The target is CutA, a divalent-cation tolerance protein from an unclassified Polynucleobacter.

Target sequence: MSKICLLITTFPSAEEAQVFGKLVVGNHLAACIQIQAPCTSIYQWEGVLETTQEYPVHIKTASSNKEALKKFIREHHSYEVPEIVCIDVDDVDTTYAEWVVNQTNKENKK

The site spans two helical stretches, Glu16 to Asn27 and Ala68 to His76, along with loop residues including His28, Leu29 and Lys106. Hydrophobic side chains such as Val19, Leu23 and Phe72 lie among charged ones such as Lys22 and Glu75.

The binder is a nanobody, numbered sequentially along its chain, as is the target.

Starting sequence: QVQLQESGGGLVQAGGSLRLSCAASGSIDSVNITGWYRQAPGKQREFVAISDGDESLYAGSVKGRFTISRDNAKNTVYLQMNSLEPEDTAVYYCNVFDDNDSYWGQGTQVTVSA

This is the structural model for those sequences.
Amino acid sequence: MSKICLLITTFPSAEEAQVFGKLVVGNHLAACIQIQAPCTSIYQWEGVLETTQEYPVHIKTASSNKEALKKFIREHHSYEVPEIVCIDVDDVDTTYAEWVVNQTNKENKK
Amino acid sequence: QVQLQESGGGLVQAGGSLRLSCAASGSIDSVNITGWYRQAPGKQREFVAISDGDESLYAGSVKGRFTISRDNAKNTVYLQMNSLEPEDTAVYYCNVFDDNDSYWGQGTQVTVSA
């Protein structure tokens, strides 16, 4: 069983990604958010072919927090239909997985 | 468990101001994230503001006009809304996030007339 998961979402600006990241890490929903270099996204939205710049983010959290993190993103993201992609981690360094689990244990973080 | 009740909505002319309040049934000292959302008839709920007390994020349509705040001694979350426009007409919901759960109020109607 996976101990941790990787969640991927995107933001329209680095500033929004940074504020979001501080909220989720500071409140123990995630151990780490890694804001990536901007990318070009090409997609259809409401019948219009869009070309936009977005900031992908990679979020590491305990598998036990996966549903809470997904719910938080759905409810608090600025996009109407945000990208929410979860990958269960099949193989991970034990020490790293323990760190991720410990950073998301709300009873130990004050 | 936190139960929330919004107040302060009403009818206001364009350019006016309102302050919404969201009273919690218990202490909010341990609440990490507070927020405001709104829903106009026939539209999806949209994000207005969120904050953890140190950092705040606002929807682009309200940035510079709205301010989220909280008063832990009064167990209350606020939304100060200035320079209101007819497009701000909606039911406003407060939200708190406590560990793994979101708690939502019942909503208060804000109507902005020309």
């Amino acid at each position: 069983m996976s101990k941790i998961c990787l969640l991927i979402t995107t933001f329209p600006s680095a500033e929004e990604a940074q504020v979001f990241g501080k909220l989720v890490v500071g409140n123990h929903l995630a151990a780490c958010i890694q804001i990536q270099a901007p990318c070009t996204s090409i997609y259809q939205w409401e019948g219009v072919l869009e070309t936009t710049q977005e900031y992908p983010v990679h979020i590491k959290t305990a598998s036990s927090n996966k549903e809470a993190l997904k719910k938080f993103i759905r409810e608090h993201h600025s996009y109407e239909v945000p990208e929410i992609v979860c990958i269960d981690v099949d193989d991970v360094d034990t020490t790293y997985a323990e760190w991720v689990v410990n950073q998301t244990n709300k009873e130990n973080k004050k | 468990q936190v139960q929330l009740q919004e107040s302060g909505g009403g009818l206001v002319q364009a350019g006016g101001s309102l302050r919404l309040s969201c009273a919690a049934s218990g202490s909010i000292d341990s609440v990490n994230i507070t927020g405001w959302y709104r829903q106009a008839p026939g539209k999806q709920r949209e994000f207005v503001a969120i904050s953890d007390g140190d950092e705040s994020l606002y929807a682009g349509s309200v940035k510079g006009r709205f301010t989220i705040s909280r008063d832990n001694a009064k167990n209350t979350v606020y939304l100060q809304m200035n320079s209101l426009e007819p497009e701000d007409t909606a039911v406003y919901y407060c939200n708190v996030f406590d560990d793994n759960d979101s708690y939502w109020g019942q909503g208060t109607q804000v109507t902005v007339s020309a």

None of these binders has been made or assayed, so all structures and outcomes are computed. Each variant is built on the working design, the best so far, and compared with it. Swaps always refer to binder residues.

The first variant combines N32Y and I33W in CDR1 with D52V in CDR2. Predicted affinity falls sharply. In the starting design, Asn32 rests against the target's Asn27, Ile33 against Asn27 and Phe72, and Asp52 against Leu23. The variant has no reliable pose, so crowding by the new rings is only a possibility.

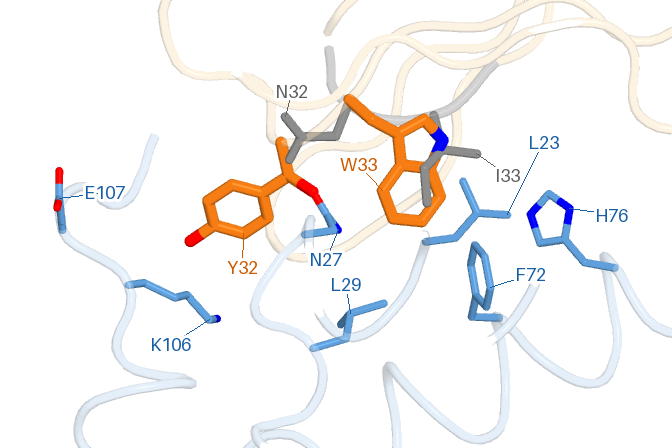
I33W and N32Y near the target's Asn27 and Phe72, with old side chains gray, new ones orange and target residues blue. In every panel, a dashed line is a polar contact in that particular model; only those that persist from model to model count as bonds in the text.

With E55L, L57R and D99E, the nanobody is a poorer predicted binder. Leu55 still touches the target's Lys22 but cannot form the salt bridge that Glu55 made. Arg57 keeps the contact with Val19 and loses that with Glu16. Glu99 stays against Lys106, although neighboring Asn100 loses its hydrogen bond to that lysine.

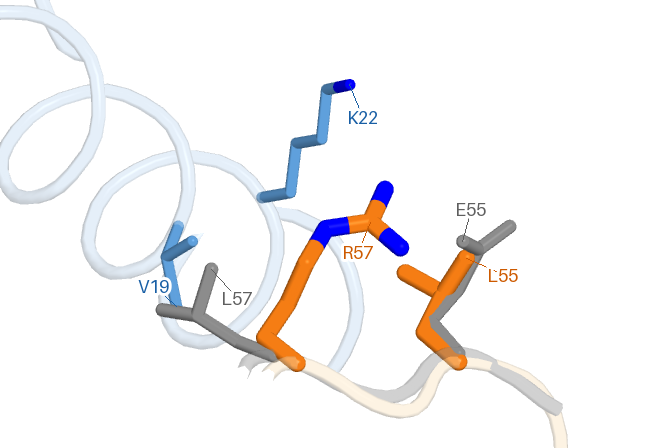
L57R and E55L beside the target's Val19 and Lys22, with the old binder laid onto the new pose.

L57K, F97S and N100E together lower predicted affinity steeply, leaving no dependable pose. Leu57 had covered the target's Val19, Phe97 had lain against Leu29 and Phe72, and Asn100 had hydrogen-bonded to Lys106. Replacing two hydrophobic side chains with polar ones plausibly removes much of the packing.

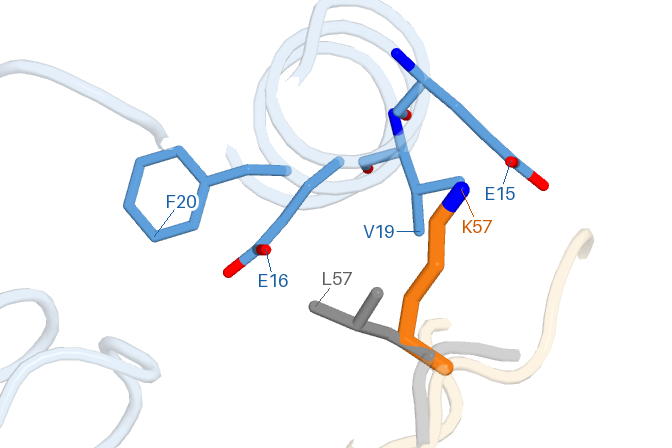
L57K near the target's Glu16 and Val19, with the variant laid onto the earlier pose.

Next come N32S, D52F and N100Y, and predicted affinity falls. The original side chains met the target's Asn27, Leu23 and Lys106, respectively. Their replacements cannot be placed with confidence, and the cause remains open.

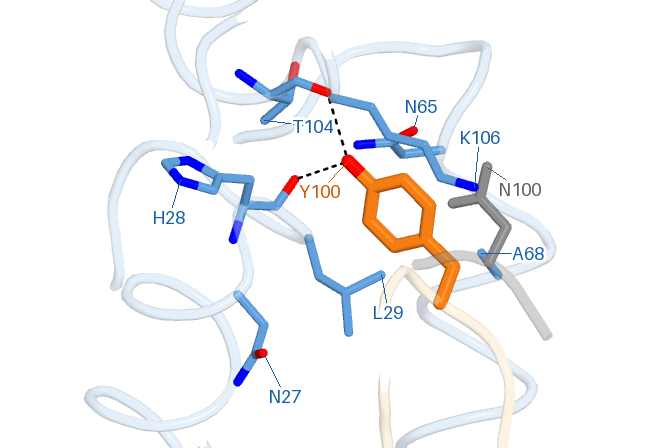
N100Y near the target's Ala68 and Lys106.

Pairing N32G with N95Q leaves predicted affinity essentially unchanged. The longer Gln95 keeps the hydrogen bond to the target's His76 and adds one to Glu75. Gly32, however, gives up Asn27, and the binder's Phe47, Asp99 and Trp104 also lose contacts. Gains and losses may cancel, and the working design stays as it is.

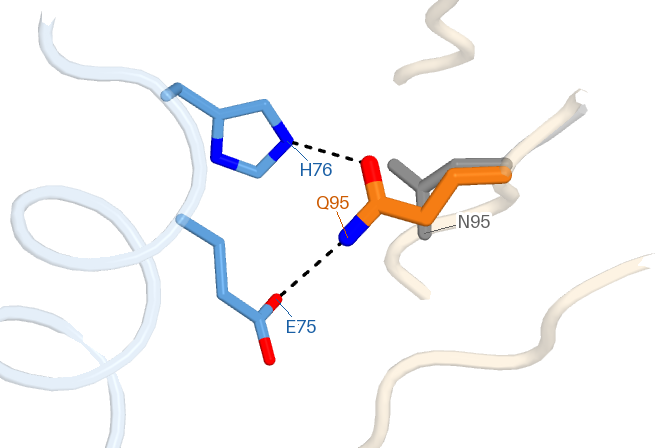
N95Q beside the target's Glu75 and His76.

Three CDR3 swaps, N95M, F97L and N100G, give a poorer predicted binder. Met95 no longer hydrogen-bonds to the target's His76, nor Gly100 to Lys106. Leu97 only grazes Leu29 and Phe72, which suggests that a hydrophobic side chain here also needs a ring's breadth.

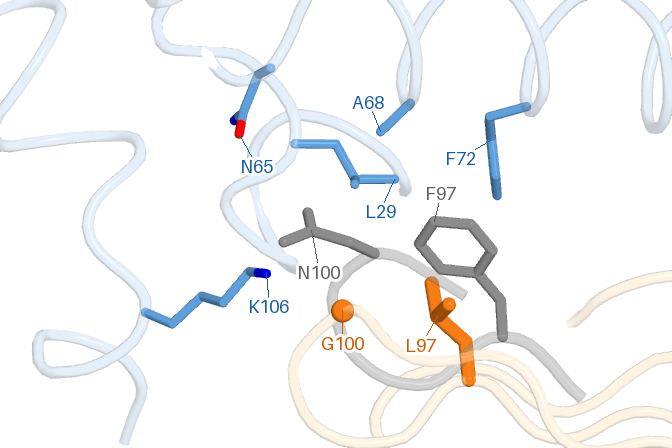
F97L and N100G near the target's Leu29, Phe72 and Lys106.

Predicted affinity falls with E55K, N95D and N100W. The swaps alter the partners of the target's Lys22, His76 and Lys106. Lys55 might be repelled by Lys22, but the pose is too uncertain to show this.

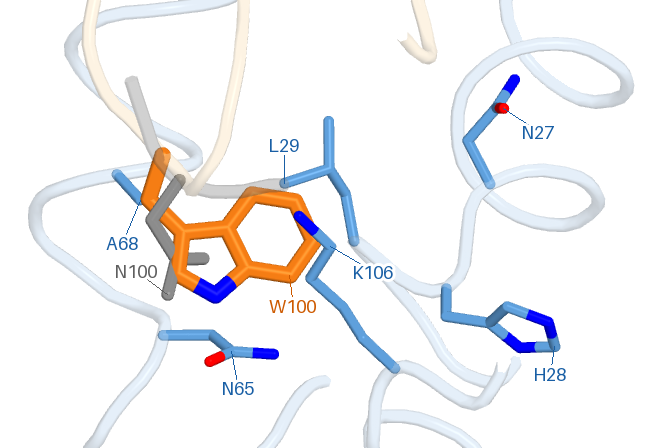
N100W near the target's Ala68 and Lys106.

The combination of I33V and L57Y also makes a poorer predicted binder. Valine shortens the side chain that reached the target's Phe72, while tyrosine enlarges the one on Val19. Without a trustworthy pose, their effects cannot be told apart.

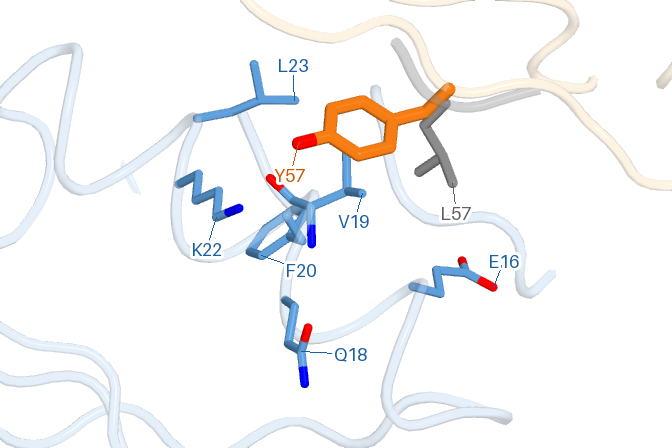
L57Y near the target's Val19 and Phe20, with the variant laid onto the earlier pose.

When I33L, D52L and S102A are introduced, predicted affinity falls. Alanine lacks the hydroxyl with which Ser102 bonded to the target's Glu75, and the leucines replace residues that met Phe72 and Leu23. No convincing pose emerges to identify the cause.

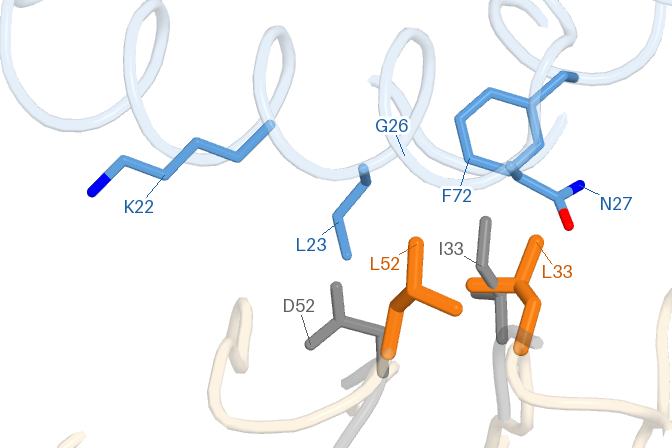
D52L and I33L near the target's Leu23, Asn27 and Phe72.

The variant bearing S51F, N95S and S102T is a poorer predicted binder, again without a secure pose. Ser51 had only brushed the target's Leu23, whereas Asn95 and Ser102 had hydrogen-bonded to His76 and Glu75. Their replacements remain polar, but may differ too much in reach or shape.

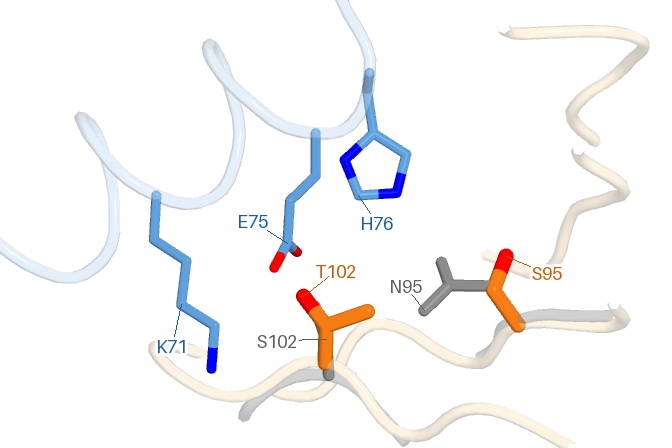
S102T and N95S near the target's Glu75 and His76, with the variant laid onto the earlier pose.

With V31N, I33L and F97W, predicted affinity rises. Trp97 retains phenylalanine's contacts with the target's Leu29 and Phe72, extends to Lys71 and His76, and hydrogen-bonds to Glu75. An indole suits such a mixed surface, offering both a broad face and an NH donor. Leu33 keeps isoleucine's partners, position 31 makes no lasting contact before or after, and the binder's Tyr37 loses its hold on Glu75. Tryptophan is the likeliest source of the gain, though it is not tested alone. All three swaps enter the working design.

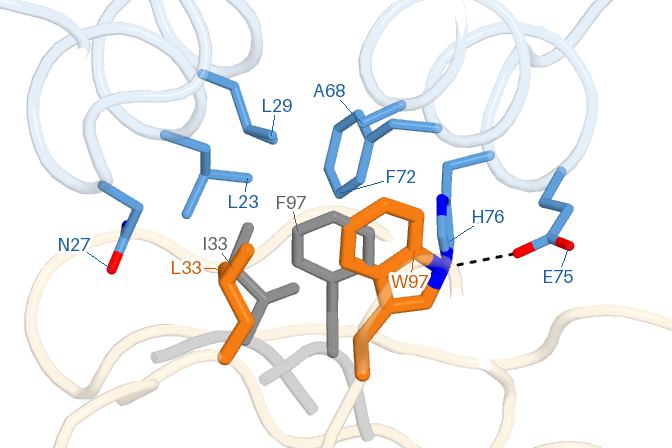
F97W and I33L among the target's Asn27, Leu29, Phe72, Glu75 and His76.

Adding D29Y, S51G and E55Y yields a better predicted binder. Tyr55 lies against the target's Lys22 and Leu23, as Glu55 did, but without the salt bridge, which is evidently dispensable in this combination. A ring can pack along a lysine's hydrocarbon stem. Position 29 stays clear of the target and position 51 still just brushes Leu23, so the contacts do not explain the gain. This becomes the working design.

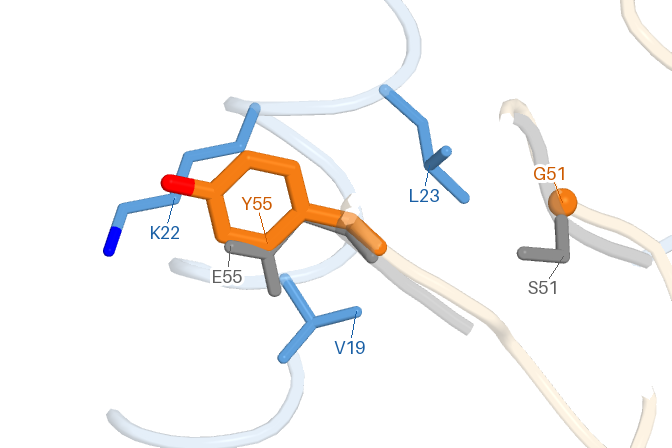
E55Y and S51G near the target's Lys22 and Leu23.

G51R with S56A sends predicted affinity far down. Both positions make only glancing contact with the target before and after, but the binder's Leu57 loses its packing on the target's Phe20. Arginine may disturb a CDR2 shape that glycine allows.

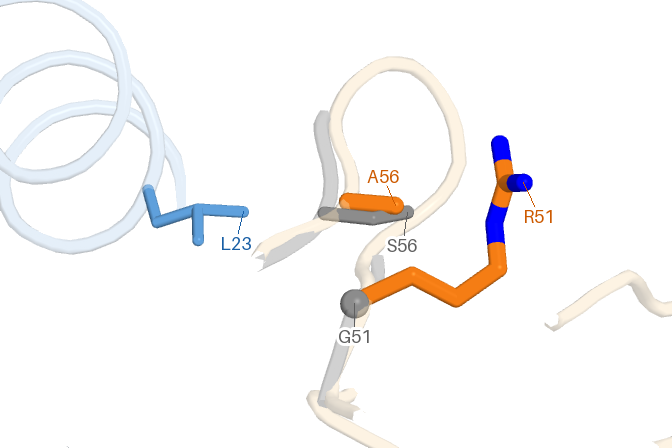
S56A and G51R near the target's Leu23.

The swaps L33W, D52E and D99F produce a much poorer predicted binder with no reliable pose. Leu33 had packed against the target's Asn27 and Phe72, Asp52 had hydrogen-bonded to Asn27, and Asp99 had rested on Ala68. Both variants containing Trp33 fare very badly, hinting at limited room, though each carries other swaps.

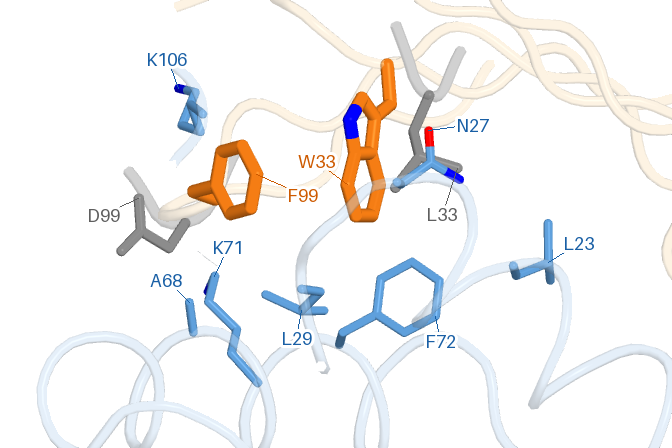
L33W and D99F near the target's Asn27, Ala68 and Phe72.

After N31G, Y55I and D99G, predicted affinity falls a long way. The pose shifts, and Ile55 loses the hold that tyrosine had on the target's Lys22 and Leu23. Gly99 scarcely reaches Ala68, and the binder's Tyr37 and Phe47 lose their contacts with His76. New hydrogen bonds, including one from the Gly31 backbone to the target's Lys109, apparently do not compensate.

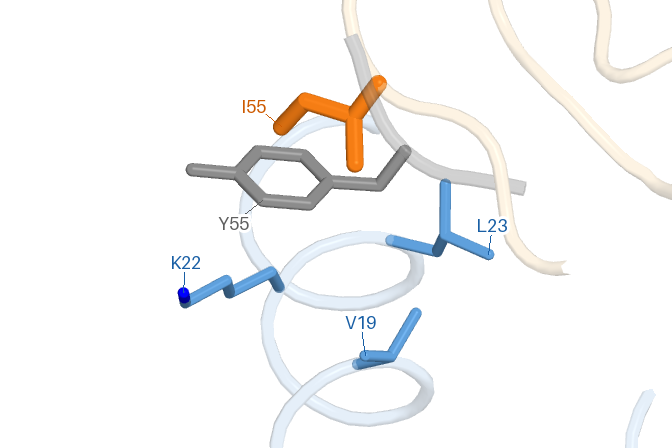
Y55I near the target's Lys22 and Leu23.

D52N together with S56A raises predicted affinity. Asn52 stays on the target's Leu23 and gives up aspartate's hydrogen bond to Asn27, which now bonds to the backbone of the binder's Asn31. Leu33 gains contact with Leu23 as Tyr55 loses it, and Ala56 merely skims Val19. A neutral amide may be easier than a carboxylate to bury beside leucine. Both swaps join the working design. Since S56A is accommodated here, Arg51 looks the likelier cause of the earlier drop with that swap.

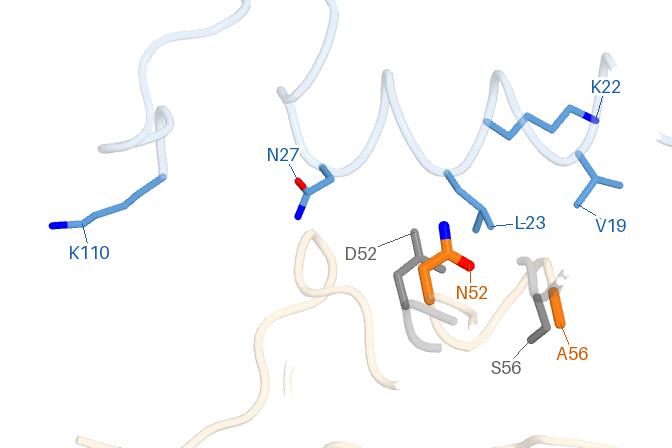
D52N and S56A near the target's Val19, Leu23 and Asn27.

N31S and G51L make the nanobody a far poorer predicted binder. Ser31 loses asparagine's contacts with the target's Asn27 and His28, and Leu51 finds no steady partner. The pose moves, separating Leu57 from the target's Phe20 and breaking the hydrogen bond from Trp97 to Glu75. A new salt bridge between Asp99 and the target's Lys109 does not appear to make up for this.

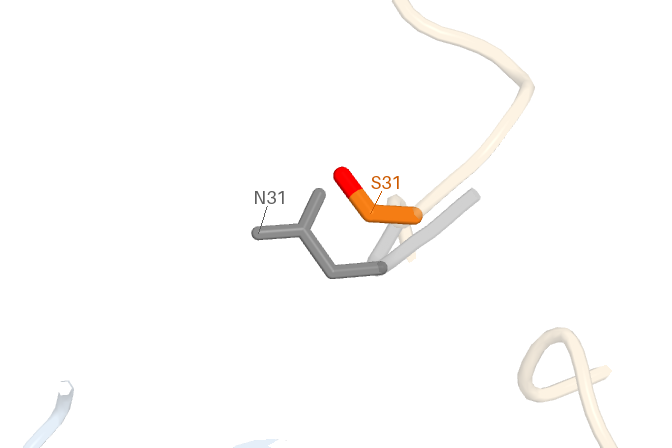
N31S, with the old binder laid onto the new pose and no target residue close enough to be drawn.

With I50V, G51A and N100S, predicted affinity falls markedly. Val50 keeps the target's His76 and adds Phe72, while Ala51 and Ser100 touch the target only lightly. Elsewhere, Trp97 loses its contact with Leu29 and its bond to Glu75, and Asn31 loses its bond to Asn27. Every replacement of Gly51 accompanies a large drop, suggesting that even a methyl group there may unsettle the fit, although none is tested alone.

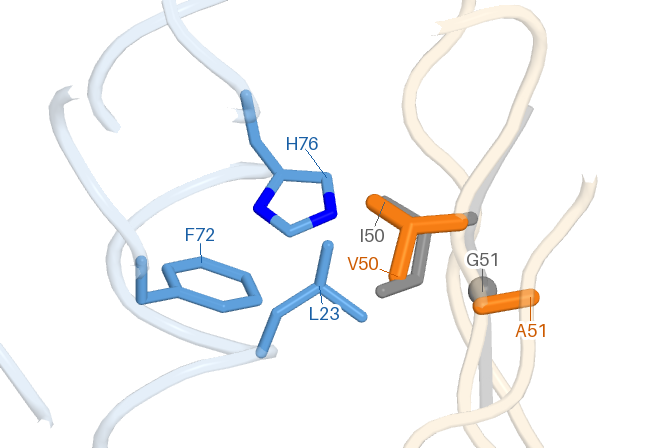
I50V and G51A near the target's Leu23, Phe72 and His76.

The best design overall carries D29Y, V31N, I33L, S51G, D52N, E55Y, S56A and F97W. It is a far better predicted binder than the starting nanobody, with a confidently modelled interface.

Final sequence: QVQLQESGGGLVQAGGSLRLSCAASGSIYSNNLTGWYRQAPGKQREFVAIGNGDYALYAGSVKGRFTISRDNAKNTVYLQMNSLEPEDTAVYYCNVWDDNDSYWGQGTQVTVSA

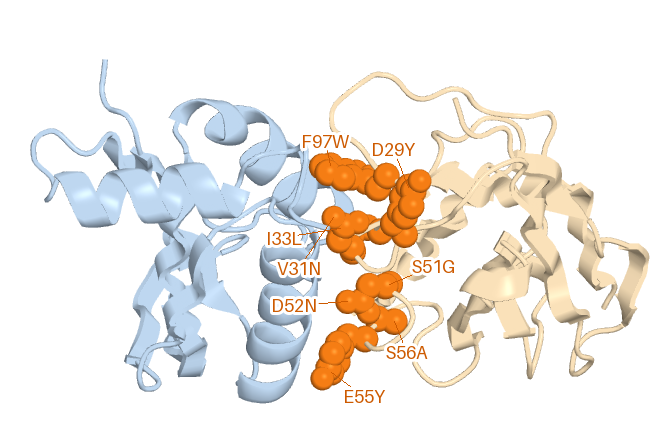
The final complex, with the target pale blue, the binder pale orange and side chains that differ from the start as orange spheres.

For this target, the predictions favor broad packing edged with hydrogen bonds. Binder position 97 is best served by tryptophan, spanning the target's Leu29, Lys71, Phe72 and His76 while bonding to Glu75. Medium aliphatic side chains suit position 33, against Leu23, Asn27 and Phe72, and position 57, against Val19, Phe20 and Leu23. Position 55 favors tyrosine on Lys22, position 52 a neutral amide by Leu23, and position 51 glycine. Around these, the binder's Tyr37, Phe47 and Ile50 hold His76, Asn31 meets Asn27 and His28, and Asp99 pairs with Lys106.

Although the swaps come in groups, the predictions argue against tryptophan at 33, a side chain in place of Gly51, a positive charge at 57, smaller residues at 97, and new polar contacts gained at the cost of existing packing.